# Reading a minibinder interface on mannose-6-phosphate isomerase

The target is a cupin-superfamily mannose-6-phosphate isomerase from Bacillota, and its sequence here may represent a single domain.

Target sequence: MNRMSDITDCGPEPFVVNIDKVTKQNQNYRTTLWTGKHLQLTLMSIPSGGDIGLEMHPDVDQFIRVEDGVGIVQMGSSKDKLDYQRNVDSQYAIFVPAGTWHNVINIGNRPLKVYTIYAPPHHPKGTVHATKQAAQKSHD

The site spans strands carrying target I72, Q74, Q85, N87 and I105, together with loops that include S48 to D51, K79 to L82, and I107 to R110. The binder has 69 residues and meets this surface with helices 1 and 3.

Starting binder: NEEEDFQEFFLWFLKELKKTGVDGGDKPDESVMSPRHKEIYKKYKGNPKFRKILRNLAKIALDQAKLKQ

Predicted starting complex, target first:
């Protein structure tokens, strides 16, 4: 059986992958794909009307790339001042500097497929969250 | 098409929630809709995907409002 949800973190070893394919195949809300010493790549699938969650990382720069779907990115200097808002869809890149409050909201009618790079790594290697609720309970 | 209609309407809806706060919840105020937004709403208000997105966006806005304190 092909276990498409059975994506394994292949870091920190040298690794080459078709990132578009693996991002679109991912069905988990979050799963780490490659965790190294200085950066971490995760895959996310955000259900229609769902979101990443309003967050701020004081010491982590974050890159997010949309591979499929339609979303709104919100960014700002505080959780109640998200003045930077933009529509995003396939091939859009989102740069979130450390200390920036941000969220990405799926406003389309299909899953929003993104990959995210954290520098430095943010989640434990091998983290898998099937849903946003699982991610909130684990606090990782 | 459906995707363009969703983008147009939900960007407006999020701005409206921010302007009026979360008091309106997941029920858009039709009286302040543009003609374009009224057309989209009429077309999709019975659509399960559209309604799910409405509810989820309202919940997100409510959760964000709670973080302000």
């Amino acid at each position: 059986m092909n276990r498409m949800s059975d994506i394994t973190d292949c870091g920190p070893e040298p690794f080459v992958v078709n990132i578009d394919k693996v991002t679109k195949q991912n069905q988990n809300y979050r799963t780490t794909l490659w965790t190294g010493k200085h950066l971490q790549l995760t895959l996310m699938s955000i259900p229609s009307g769902g979101d990443i969650g309003l967050e701020m990382h004081p010491d982590v720069d974050q890159f997010i790339r949309v591979e499929d779907g339609v979303g709104i990115v919100q960014m700002g200097s505080s959780k109640d001042k998200l003045d930077y808002q933009r529509n995003v869809d396939s091939q859009y890149a989102i740069f979130v500097p450390a200390g920036t409050w941000h969220n990405v909201i799926n406003i389309g009618n299909r899953p929003l497929k993104v990959y995210t790079i954290y520098a430095p790594p943010h989640h434990p290697k091998g983290t898998v969250h099937a849903t946003k609720q699982a991610a909130q309970k684990s606090h990782d | 098409n459906e995707e363009e209609d969703f983008q147009e309407f939900f960007l407006w809806f999020l701005k409206e929630l921010k302007k009026t706060g979360v008091d309106g919840g997941d029920k858009p105020d039709e009286s302040v809709m543009s003609p374009r937004h009224k057309e989209i709403y009429k077309k999709y208000k019975g659509n399960p995907k559209f309604r799910k997105i409405l509810r989820n966006l309202a919940k997100i806005a409510l959760d964000q409002a709670k973080l302000k304190q």

Every structure and outcome here reflects a computational model's picture of the interface, not a laboratory measurement. Each candidate is made from, and compared with, the working design, meaning the best one so far.

## Helix 3 and the target loops

Binder L57, in helix 3, rests against target I107. If we introduce L57->S, should we expect the binder to improve?

Prediction: No, expect a large decline. The model cannot place this candidate on the target with confidence, so there are no new contacts to read. A small, polar serine probably cannot supply leucine's hydrophobic packing. L57 stays.

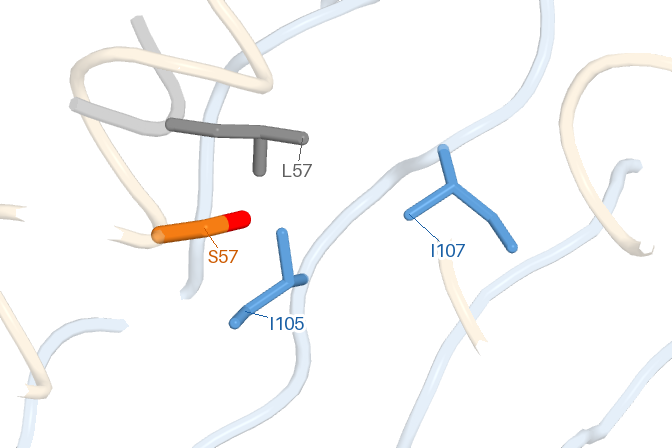
L57->S beside target I105 and I107, with the old side chain in gray, the new one in orange and target residues in blue. Each close-up shows one of several predicted models, with close polar atoms joined by dashes; the text goes by what most predictions agree on, which may be fewer bonds.

The same leucine, lying against target I107, can also become alanine. Is predicted binding diminished in the L57->A candidate?

Prediction: Yes, greatly diminished, again without a reliable bound arrangement. Alanine is nonpolar and suits a helix, so the two results together suggest that leucine's bulk matters. The working design is unchanged.

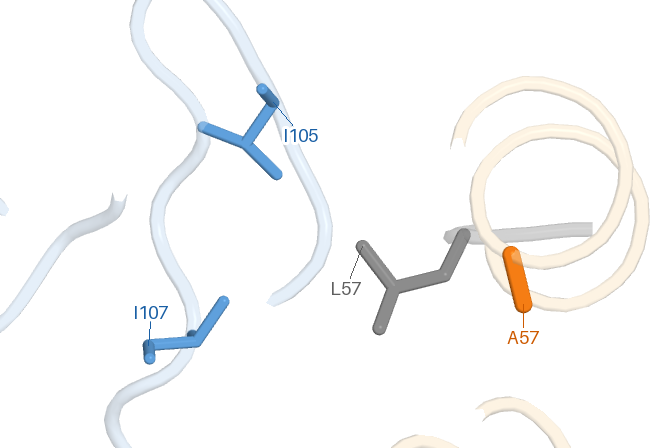
L57->A with target I105 and I107.

Near the end of helix 3, binder L67 touches target L54 and has a backbone hydrogen bond with target K79. Is L67->Y expected to weaken or strengthen the binder's grip?

Prediction: Neither; the grip is essentially unchanged. Tyrosine contacts target L54, K79 and W101, but the hydrogen bond no longer appears. The wider reach of the ring seems to bring no net benefit, and L67 remains.

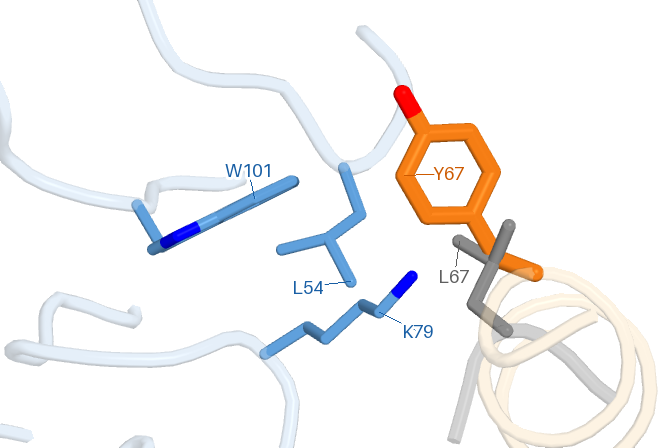
L67->Y with target L54, K79 and W101.

Binder K49, in helix 3, lies against target N109. Say we engineer in K49->F. Does the model give a gain, a loss or no real change?

Prediction: A large gain. Phenylalanine covers target G108 as well as N109. Elsewhere, binder Q7 trades its contact with target I107 for a backbone hydrogen bond with target N87, binder L57 reaches target I105, and binder L67 eases away from target L54. An uncharged, hydrophobic side chain probably settles on this loop better than lysine does. F49 joins the working design.

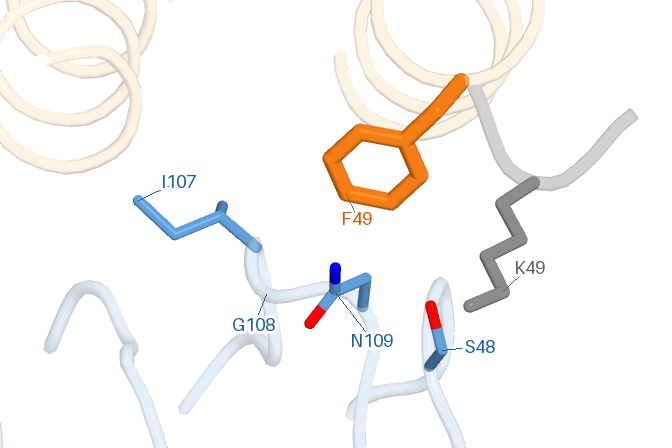
K49->F with target S48, I107, G108 and N109.

Binder F49 now sits over target G108 and N109. What is the expected outcome of F49->M?

Prediction: Probably unchanged binding. Methionine touches target S48 and N109. Binder E2 adds a hydrogen bond to target N109, while binder Q64 and L67 pick up target L82 and K79, respectively. A sizeable nonpolar side chain appears sufficient, with or without a ring. F49 is retained.

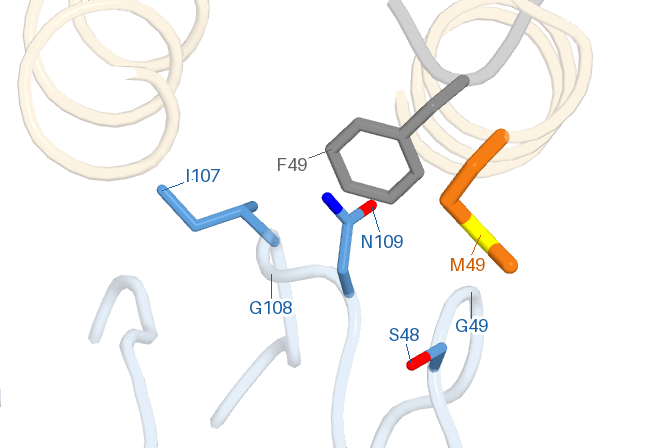
F49->M with target S48, G49 and I107 to N109.

In this working design, binder L67 only grazes target L54 and K79. If we introduce L67->H, should we expect improvement?

Prediction: No, expect a decline. Histidine leans on target K79, and the contacts offer no clear explanation for the loss. The mutation is dropped.

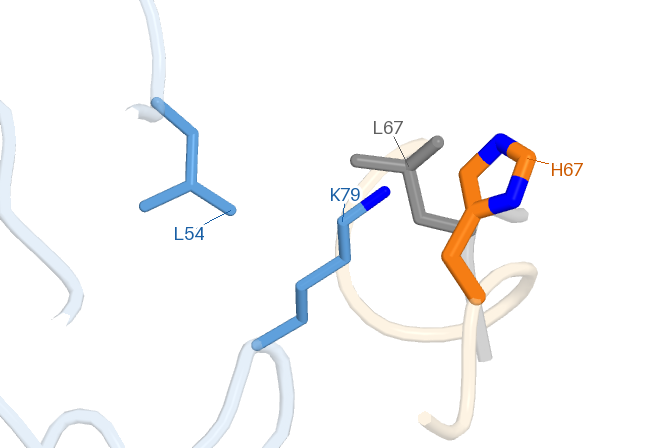
L67->H with target L54 and K79.

Binder I53, in helix 3, makes a nonpolar contact with target I107. Is modelled binding diminished in the I53->Q candidate?

Prediction: No; it is enhanced. Glutamine still touches target I107 and adds hydrogen bonds to the backbone of target N106 and I107. Binder Q64 also gains contact with target L54. The amide likely satisfies backbone groups that isoleucine cannot pair with. Q53 is carried forward.

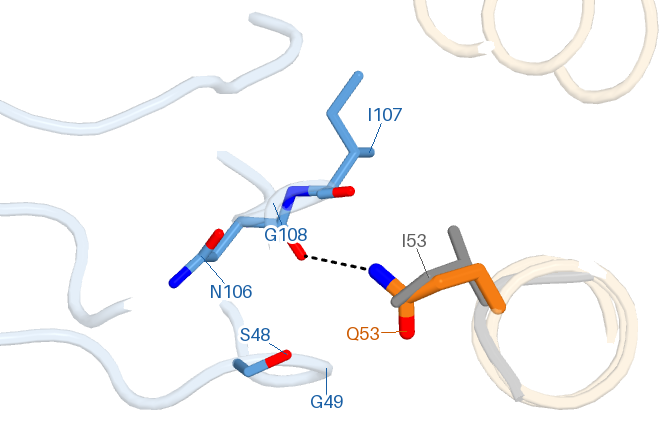
I53->Q with target S48, G49 and N106 to G108.

## Helix 1 and the target strands

Binder K18, in helix 1, touches target L82. Is K18->Q predicted to weaken or strengthen the grip?

Prediction: It strengthens it. Glutamine keeps the contact with target L82 and forms a hydrogen bond to target Q85, although binder Q53 loses its packing against target I107. Amides can both donate and accept hydrogen bonds, which may make the two glutamines good partners. Q18 enters the working design.

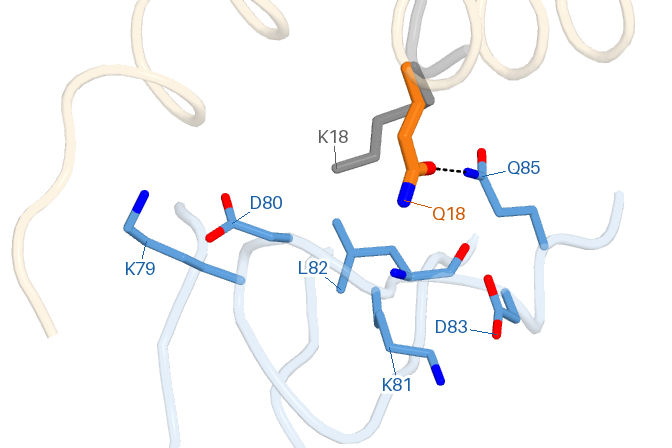
K18->Q with target K79 to D83 and Q85.

Binder L11, also in helix 1, nestles among target I72, Q85, R86 and N87. Say we make L11->V. Should we expect a gain, a loss or no real change?

Prediction: A loss. Valine keeps the other neighbors but no longer reaches target R86, while binder Q7 regains target I107. The shorter, beta-branched side chain probably fills this patch less well, and it is generally less comfortable in a helix. L11 stays.

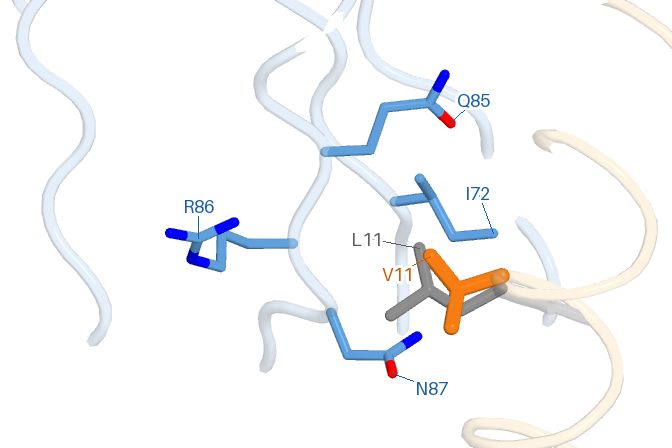
L11->V with target I72, Q85, R86 and N87.

## The tip of helix 3

Binder L67 now contacts target L54 and has its backbone hydrogen bond with target K79. What is the expected outcome of L67->K?

Prediction: Probably unchanged binding. Lysine gives up the contact with target L54 but preserves the hydrogen bond. Leucine's packing here thus seems dispensable, though the histidine result remains unexplained. The working design keeps L67.

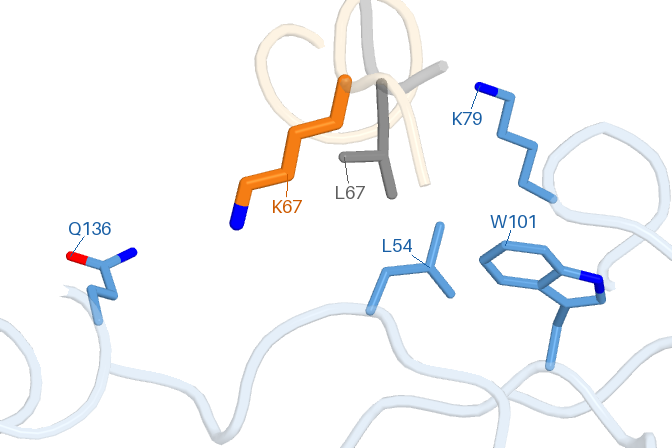
L67->K with target L54, K79, W101 and Q136.

Next door, binder K68 just brushes target K79. If we introduce K68->A, should we expect the binder to improve?

Prediction: No, expect no meaningful change. Alanine tucks against target K79 and D80, but neither side chain appears to contribute much. This candidate is not adopted.

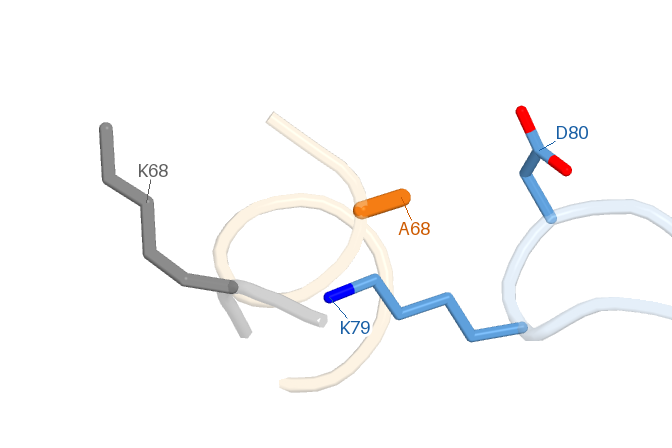
K68->A with target K79 and D80, the old binder overlaid on the new pose.

## The contact face of helix 1

Binder K15 lies along target Q85. Is predicted binding diminished in the K15->Q candidate?

Prediction: No, it is about the same. Glutamine makes only a glancing contact with target Q85, suggesting that close packing from this position matters little. K15 remains.

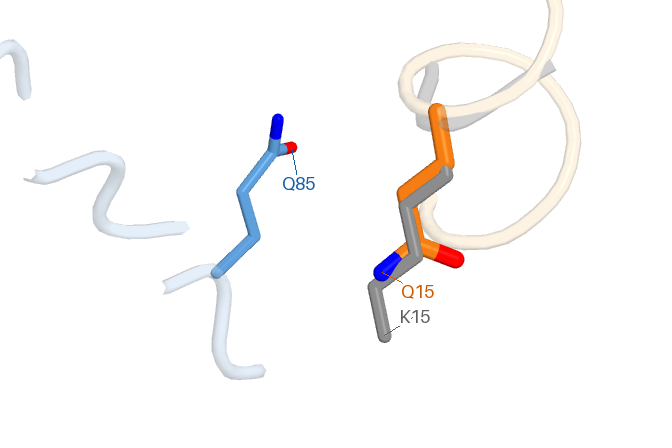
K15->Q with target Q85.

Binder F10 presses against target I107. Should F10->Q be expected to weaken or strengthen the grip?

Prediction: It weakens it. Glutamine still touches target I107 and even forms a hydrogen bond to its backbone. Meanwhile, binder Q7 shifts its packing from target N87 to I107, and binder Q64 loses a hydrogen bond to target N103. The new bond probably cannot compensate for the ring's broad hydrophobic surface. F10 stays.

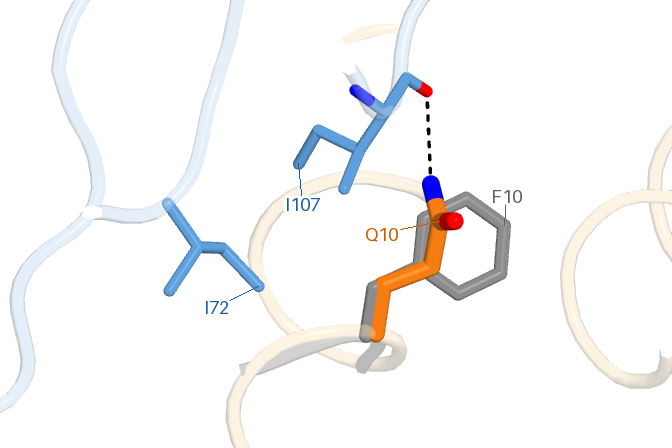
F10->Q with target I72 and I107.

## Both helices and a binder loop

Binder D23, in a loop, and D63, in helix 3, have no consistent target contact, while binder K68 skims target K79. Say we combine D23->K, D63->R and K68->A. Is a gain, a loss or no real change expected?

Prediction: A gain. Binder K23 still has no steady partner, R63 sits near the similarly charged target K132, and A68 meets target K79 and D80. Binder L14 also gains contact with target I105. These contacts do not readily explain the result, since like charges normally repel. K68->A alone makes little difference, which points to the other mutations or the combination without singling one out. All three are carried forward.

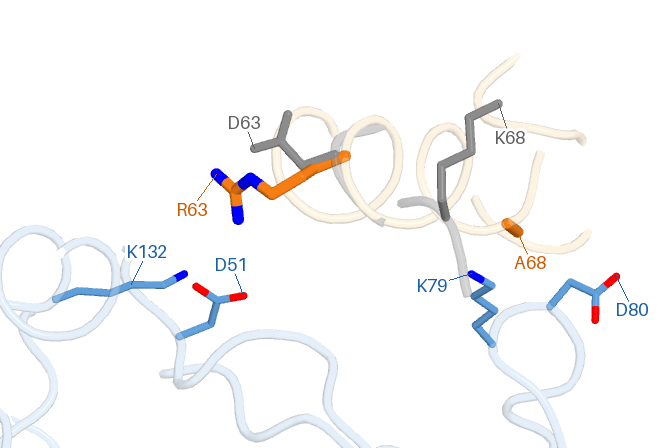
K68->A and D63->R with target D51, K79, D80 and K132, the old binder overlaid on the new pose.

Binder Q18 forms a hydrogen bond to target Q85, binder L57 lightly touches target I105 and I107, and binder L67 has a backbone hydrogen bond with target K79. What is the expected outcome of Q18->H, L57->P and L67->F together?

Prediction: Probably greatly diminished binding, with no dependable placement on the target. Proline is a plausible cause because it disrupts helices and the other replacements of L57 also fare badly, but this candidate does not isolate it. None of these mutations is kept.

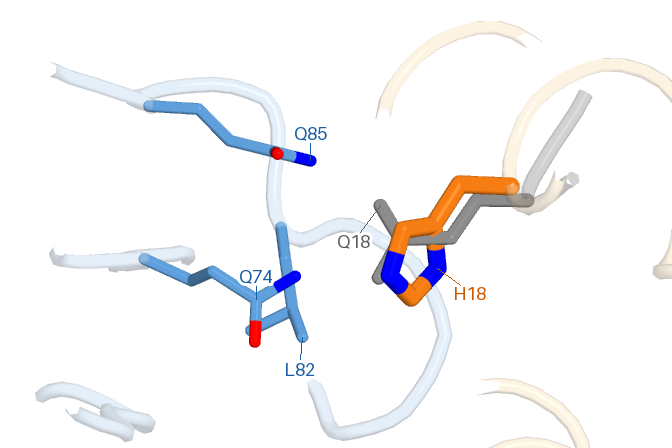
Q18->H with target Q74, L82 and Q85.

Binder K15 touches target Q85, and binder I60 rests on target D51 and I105. Binder Q64 contacts target L54 and forms hydrogen bonds to target Q74 and N103. If we introduce K15->G, I60->Y and Q64->A, should we expect improvement?

Prediction: No, expect a large decline. Tyrosine spreads over target G49, G50, D51 and I105 and forms a hydrogen bond to the G49 backbone. Binder G15 and A64 scarcely reach the target, and packing shifts around binder L14, Q53 and L57. The lost Q64 hydrogen bonds, a helix-loosening glycine or tyrosine's bulk could each contribute. The working design is unchanged.

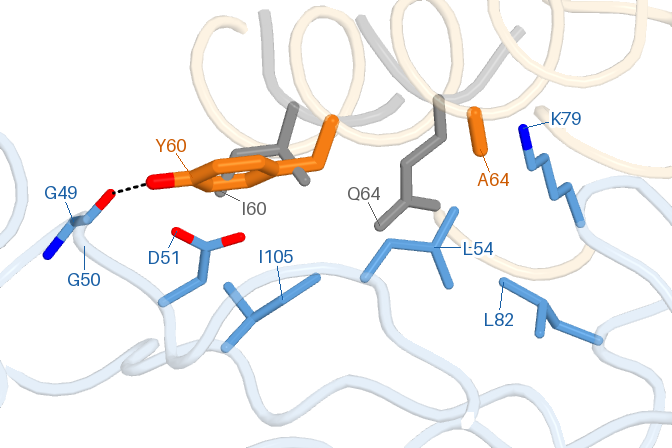
I60->Y and Q64->A with target G49 to D51, L54, K79, L82 and I105.

Binder F10 still lies against target I107. Is predicted binding diminished in the F10->N candidate?

Prediction: Yes, greatly diminished. Asparagine makes only faint contact with target I72 and I107, and binder Q64 loses its hydrogen bond to target N103. Together with the glutamine result, this suggests that position 10 needs hydrophobic bulk. F10 is retained.

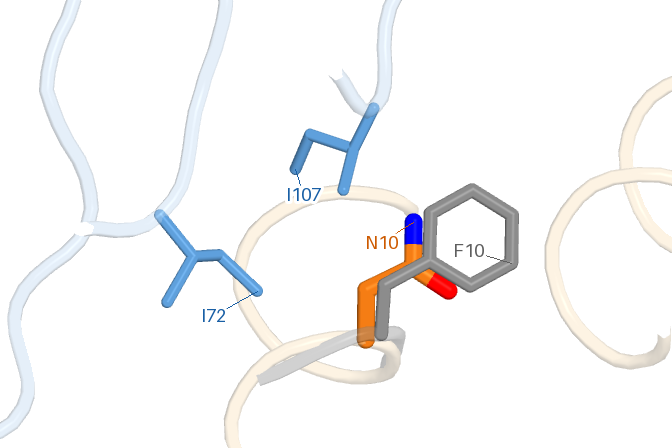
F10->N with target I72 and I107.

## The whole interface

The best design overall carries K18->Q, D23->K, K49->F, I53->Q, D63->R and K68->A. It is predicted to bind far better than the starting binder, and its interface is modelled with confidence.

Final binder: NEEEDFQEFFLWFLKELQKTGVKGGDKPDESVMSPRHKEIYKKYKGNPFFRKQLRNLAKIALRQAKLAQ

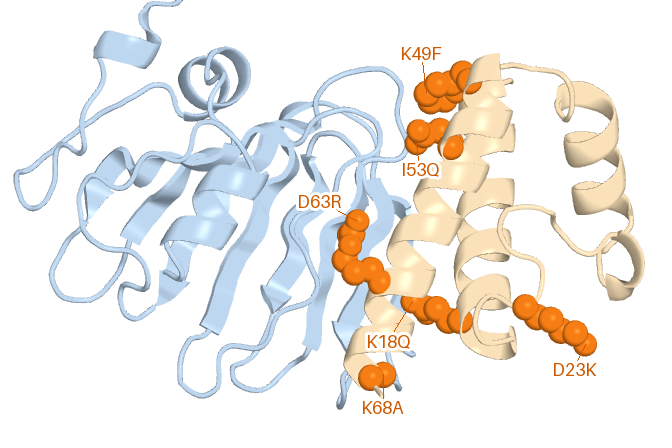
The final complex, with the target in pale blue, the binder in pale orange and side chains that differ from the start as orange spheres.

The predictions favor substantial hydrophobic side chains at the heart of this interface: binder F10 and L57 near target I107, binder L11 against target I72, and phenylalanine or methionine at binder position 49 beside target N109. L57 appears important even though its direct contacts in the best design are light.

Around these, the predictions favor glutamine at binder position 53, pairing with the target I107 backbone, and at position 18, pairing with target Q85. Binder I60 and Q64 seem worth preserving, and K23, R63 and A68 are favored as a set, though both conclusions rest on combined mutations. Binder positions 15, 67 and 68 accept some variation.

The predictions argue against small residues at binder position 57, and probably proline too. They also disfavor polar amides at 10, valine at 11 and histidine at 67. Against this target, a new hydrogen bond is expected to help most where it does not come at the cost of the central hydrophobic packing.